# Mutations at a nanobody interface with ribosomal protein bS18

The nanobody covers a basic and hydrophobic helical face of small ribosomal subunit protein bS18, together with neighboring loops.

Target: MAAKPFFRRRKTDPFEGENAPKIDYKDTRLLQRYISERGKIVPSRITAVGAKNQRALAKAIKRARFLALLPYAVK

Starting nanobody: QVQLQESGGGLVQAGGSLRLSCAASAASLRNFNMGWYRQAPGKERAAAAAAFPRGQRWAADSVKGRFTISRDNAKNTVYLQMNSLKPEDTAVYYCAAEPIRGPNRIYWGQGTQVTVSS

Structure prediction before any mutation:
Amino acid sequence: MAAKPFFRRRKTDPFEGENAPKIDYKDTRLLQRYISERGKIVPSRITAVGAKNQRALAKAIKRARFLALLPYAVK
Amino acid sequence: QVQLQESGGGLVQAGGSLRLSCAASAASLRNFNMGWYRQAPGKERAAAAAAFPRGQRWAADSVKGRFTISRDNAKNTVYLQMNSLKPEDTAVYYCAAEPIRGPNRIYWGQGTQVTVSS
């Protein structure tokens, strides 16, 4: 295989900017993208979610679970 | 550990109204996500309405526009105003509380029966 460039790019906060999705406890498809298979919220160092939005994400997930819109899965 | 006591259930005609109350003790409700669940015979318990801090509210599509949840933090009480009741609203209604911080643990009341006749 020929030599290929290797790069690693840090994402910007996916919830900031003009076209950013809203953090909404009713949007379970969005929330599930930020939950690991063990049911923990994916760390912000991986997702680049800023501290404010990380707190909002945790709150939304907890509310979705309270409403039984998301499971309390623990593996 | 919060303790919850429901009241206000009973028998009502279709089209009628009831107001359920859930009095809390041993903890302040301002620190809880609050909700009303219901369980009809042979069905799983399902969330009907919820009140989150700062006045945010949720209602299931089946009751939206008919049921209104409210809370009175000074009286440490949550209410469910049920209007335009239908026979399919017949169920045991449970008050539910989940601490906004800490483990995902739901505290339940004993339940109150609501029966809606045709």

The target presents K59, K62, R63, F66 and L67 on the helical surface, and Y25, K26, A68 and Y72 in loops. Numbering is sequential along each chain, not an antibody scheme. All structures and binding outcomes here are computed rather than measured.

## W58->Y/A96->L

Binder W58 in CDR2 rests against target Y25, K26 and L67, and A96 in CDR3 against target F66. The mutant is classified as affinity-enhancing in prediction and becomes the working design.

Both positions keep their partners. Binder Y37 gains a hydrogen bond to the target A68 backbone and binder A50 meets F66, while two CDR3 contacts disappear. Leucine may fill space beside F66 better, but neither mutation is tested alone.

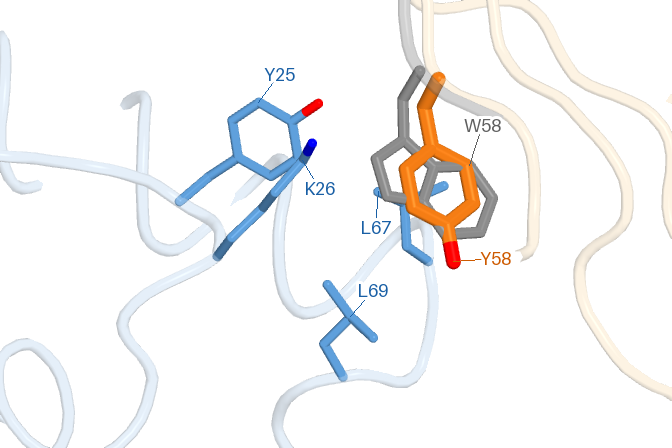
W58->Y beside target Y25, K26, L67 and L69, with the old side chain gray, the new one orange and target residues blue. In every panel, a dashed line is a polar contact in that particular model; the text follows the consensus of the predictions, so the two can differ.

## F52->I/P53->I/L96->A/R101->Y

Binder F52 contacts target Y25, R63, F66 and L67, and L96 also meets F66. Binder P53 and R101 graze target R63 and K62, respectively. This mutant is predicted to bind far worse and is dropped. No reliable pose emerges, possibly because two hydrophobic contacts shrink together.

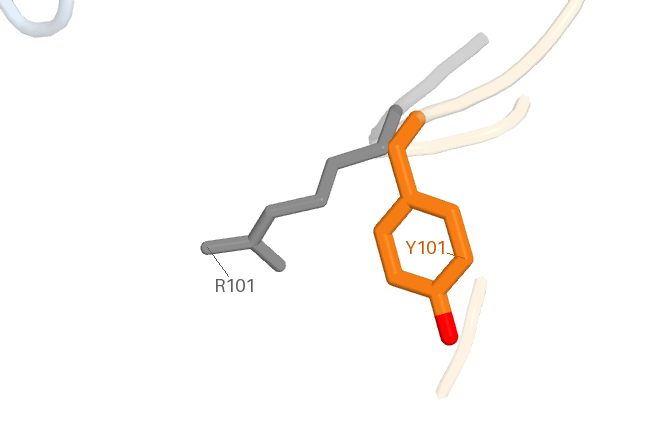
R101->Y laid onto the earlier pose, with no target residue close enough to draw.

## Q56->W/I100->D

Binder Q56 hydrogen-bonds to target R63, and I100 brushes target K62. With these mutations in place, expected binding is weaker, and the working design stands. W56 gives up the hydrogen bond and lies against target Y25, which binder F52 no longer contacts. The two rings may compete for that surface.

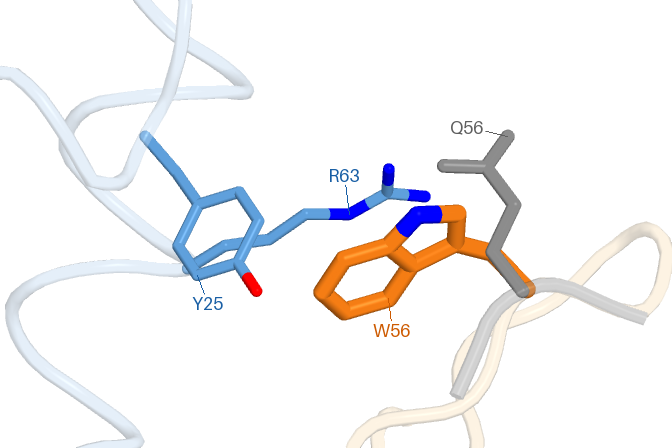
Q56->W with target Y25 and R63.

## R54->D

Binder R54 in CDR2 sits near target K59, another positive charge. Introducing aspartate improves predicted binding, and the mutation is kept. D54 forms a salt bridge with target R63. Replacing repulsion with attraction apparently outweighs the loss of binder Q56's bond to R63 and F52's contact with target F66.

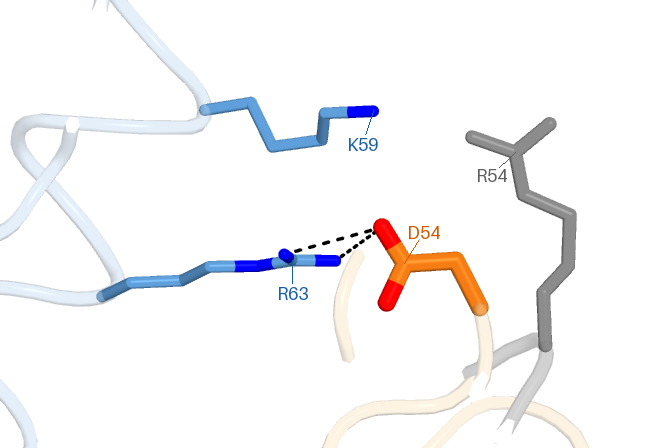
R54->D with target K59 and R63.

## F52->W/Q56->G/P99->H/N104->A

Binder F52 lies against target Y25, R63 and L67, while Q56 and P99 make only marginal contact. Binder N104 hydrogen-bonds to target K62 and touches Y72. Once mutated, the nanobody is modelled to bind more tightly and becomes the working design.

W52 keeps phenylalanine's partners, reaches target F66 and hydrogen-bonds to Y25. A104 retains only Y72, while the binder's G102 backbone bonds to K62. The larger indole ring, with its NH donor, plausibly contributes, although four residues change together.

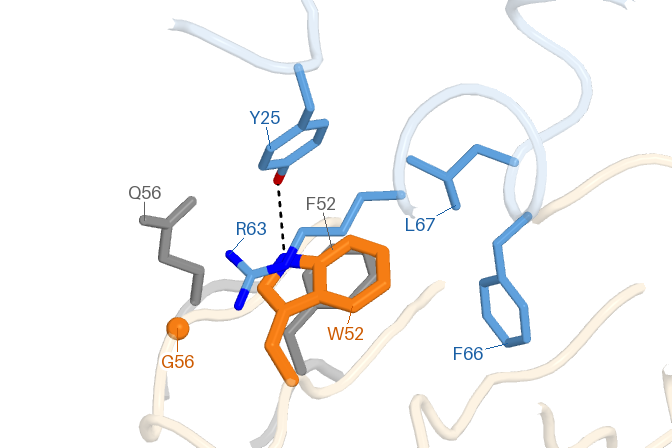
F52->W/Q56->G with target Y25, R63, F66 and L67.

## E98->D/I100->W

In CDR3, E98 forms a salt bridge with target K62 and leans on F66, while I100 skims K62. This mutant roughly matches the working design in predicted binding and is not retained. D98 preserves the bridge, suggesting that a shorter acid can serve. W100 reaches target K59 without evident net benefit.

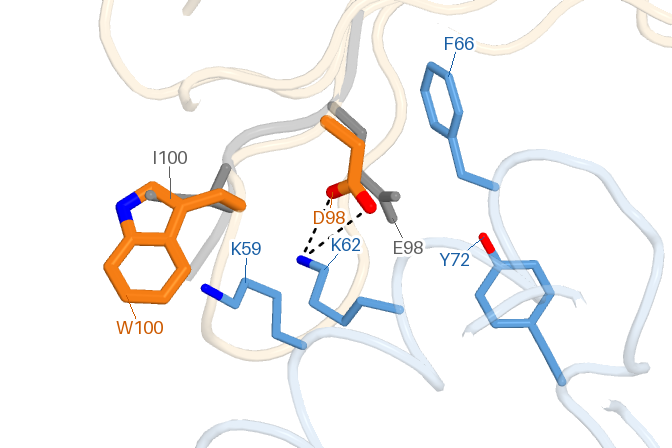
E98->D/I100->W with target K59, K62, F66 and Y72.

## G35->P

Binder G35 in CDR1 lies just within reach of target F66. The mutation is computed to be strongly affinity-reducing and is discarded. The complex has no dependable pose. Proline restricts the backbone and removes its NH, which may distort this part of the nanobody.

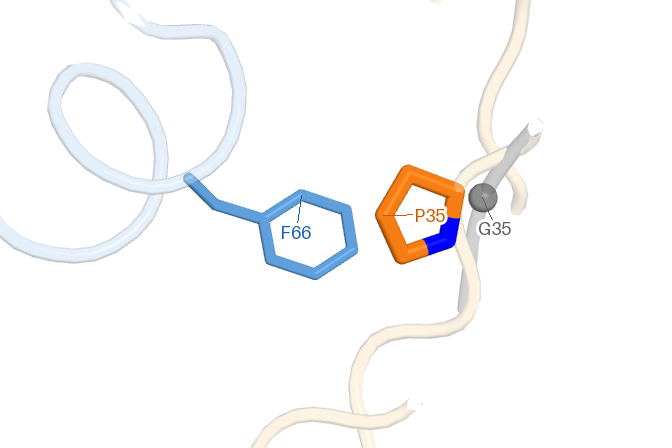
G35->P laid onto the earlier pose, beside target F66.

## W52->F

Binder W52 spans target Y25, R63, F66 and L67. For this reversion, the modelled interface binds worse, so tryptophan stays. Phenylalanine loses the Y25 hydrogen bond and the F66 contact. This isolated change supports a contribution from tryptophan to the earlier gain.

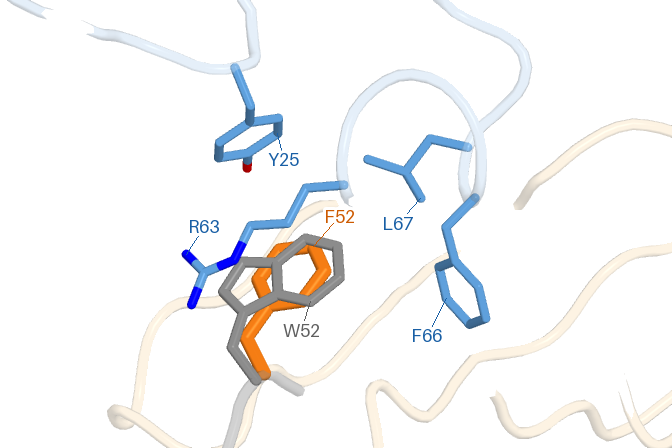
W52->F with target Y25, R63, F66 and L67.

## L96->F/A104->H

Binder L96 and A104 contact target F66 and Y72, respectively. With both enlarged, the binder is expected to bind far worse, and neither mutation is kept. Both contacts persist and H104 adds a hydrogen bond to Y72, but binder W52 loses its bond to target Y25. Extra bulk may shift the interface.

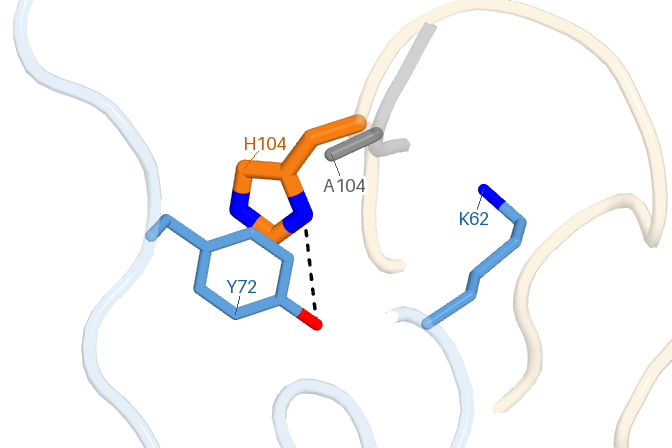
A104->H with target K62 and Y72.

## W52->F/L96->A/I100->V/R101->S

Binder W52 and L96 share target F66, while I100 and R101 graze target K62. Introduced together, the mutations impair predicted binding and are dropped. F52 contacts only target Y25 and R63. A96 still meets F66, but binder A50 does not, and binder Y37 loses its bond to target A68. Smaller side chains probably loosen the hydrophobic center.

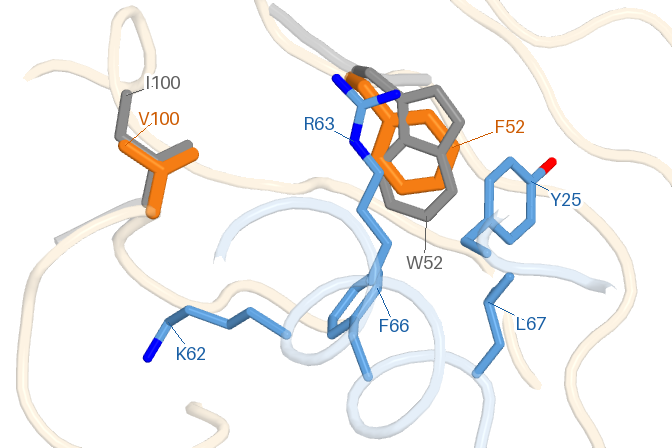
W52->F/I100->V with target Y25, K62, R63, F66 and L67.

## D54->S/R57->N/H99->D/I106->V

Binder D54 pairs with target R63, while R57, H99 and I106 lightly touch target Y25, K62 and Y72, respectively. Once these are replaced, computed binding is looser, and the working design is unchanged. S54 offers R63 only a hydrogen bond, and binder W52 loses its bond to Y25. The missing salt bridge is a likely contributor.

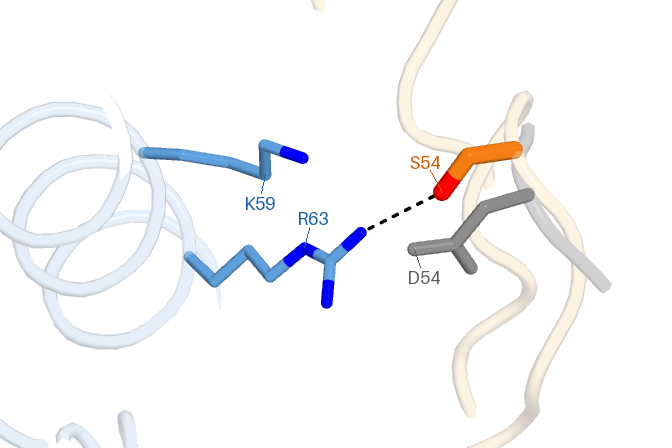
D54->S with target K59 and R63.

## G102->Y

Binder G102 in CDR3 hydrogen-bonds through its backbone to target K62. The mutant falls far short of the working design in predicted binding and is set aside. Y102 finds no stable partner, and the binder also loses E98's salt bridge to K62 and W52's bond to target Y25. Glycine may permit a loop shape that holds K62.

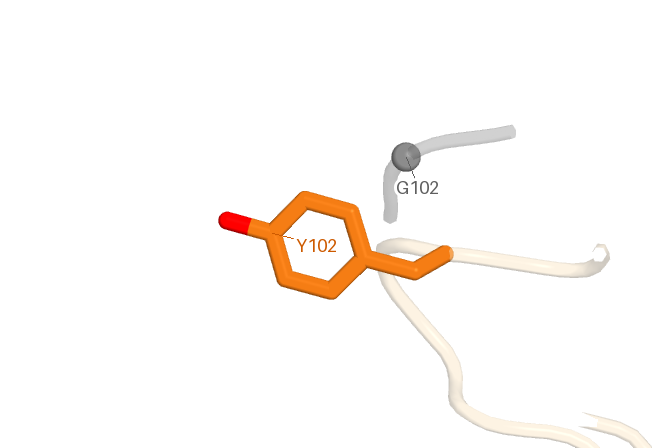
G102->Y, with no target residue near enough to show.

## G35->A/D54->T/E98->T/I100->V

Binder D54 and E98 form salt bridges with target R63 and K62, while G35 and I100 brush target F66 and K62. The prediction classifies this mutant as strongly affinity-reducing, and it is discarded. It cannot be placed reliably on the target. Removing both acids is a plausible cause, though the other mutations may contribute.

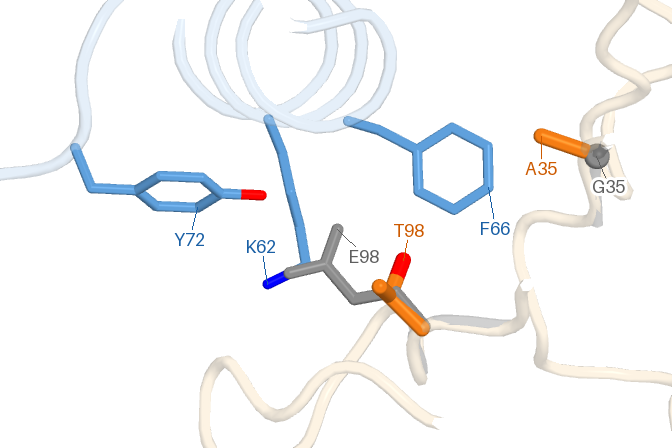
G35->A/E98->T laid onto the earlier pose, with target K62, F66 and Y72.

## L96->I/H99->K/G102->W/A104->T

In CDR3, L96 and A104 meet target F66 and Y72, while G102 bonds to target K62 and H99 skims it. The resulting interface is predicted to bind worse and is not adopted. I96 still meets F66, but W102 makes no lasting contact and binder E98 loses its salt bridge. New hydrogen bonds to K62 from T104 and the K99 backbone may partly compensate.

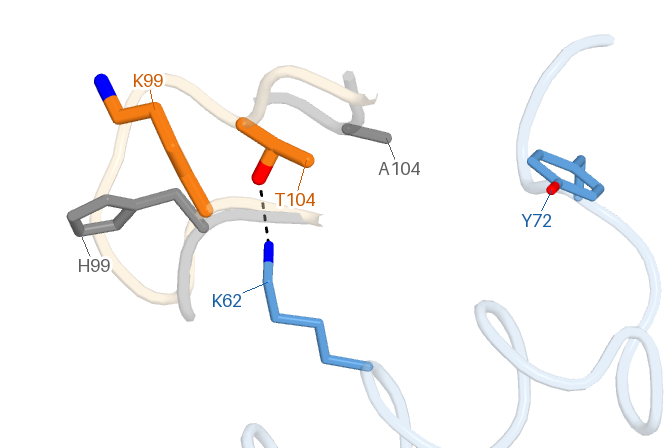
H99->K/A104->T with target K62 and Y72.

## W52->N/D54->S

Binder W52 covers target Y25, R63, F66 and L67, and D54 pairs with R63. With both replaced, expected binding is far weaker, and the working design stands. No trustworthy pose is found, perhaps because CDR2 loses a large aromatic surface and a negative charge at once.

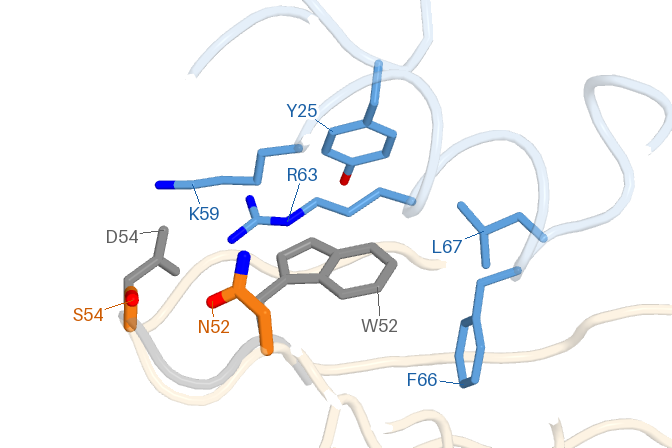
W52->N/D54->S laid onto the earlier pose, with target Y25, K59, R63, F66 and L67.

## D54->S

Here only binder D54, the salt-bridge partner of target R63, changes. On its own, serine greatly impairs predicted binding and is not kept. S54 hydrogen-bonds to R63, but binder W52 separates from target Y25 and binder Y37 loses its bond to target A68. The charge pair may help position CDR2. The contacts do not establish why the earlier four-site mutant containing S54 suffers less.

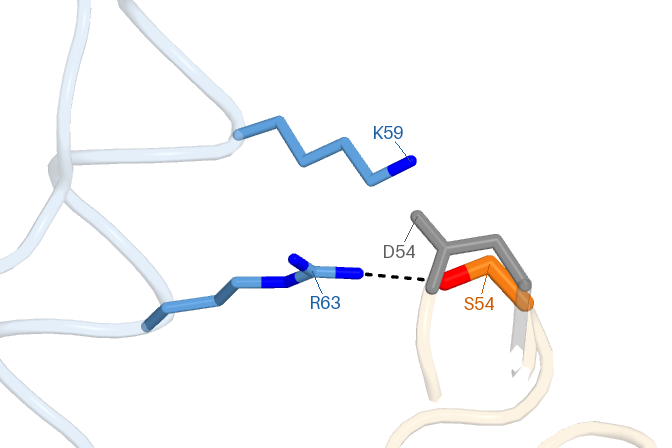
D54->S beside target K59 and R63.

## What bS18 wants from a binder

The best design carries F52->W/R54->D/Q56->G/W58->Y/A96->L/P99->H/N104->A. It is predicted to bind far better than the starting nanobody, with a confidently modelled interface.

Final nanobody: QVQLQESGGGLVQAGGSLRLSCAASAASLRNFNMGWYRQAPGKERAAAAAAWPDGGRYAADSVKGRFTISRDNAKNTVYLQMNSLKPEDTAVYYCLAEHIRGPARIYWGQGTQVTVSS

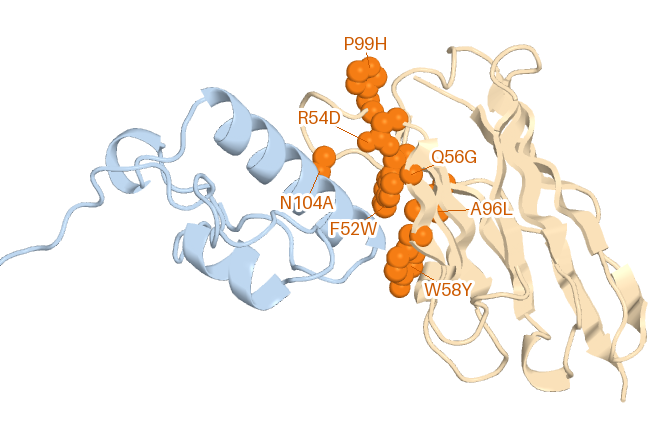
The final complex, with the target pale blue, the binder pale orange and side chains that differ from the start as orange spheres.

The predictions favor a hydrophobic center over target Y25, F66 and L67. Tryptophan at binder position 52 has the most direct support there. Binder Y58 and L96 also cover this patch, although their benefit is seen as a pair, and framework Y37 bonds to the target backbone.

Around that center, the predictions favor acids facing basic residues: aspartate at binder position 54 for target R63, and glutamate, or possibly aspartate, at 98 for target K62. They also favor keeping glycine at binder positions 35 and 102. They disfavor smaller residues at 52, serine or arginine at 54, proline at 35, aromatics at 102, and enlarging 96 and 104 together.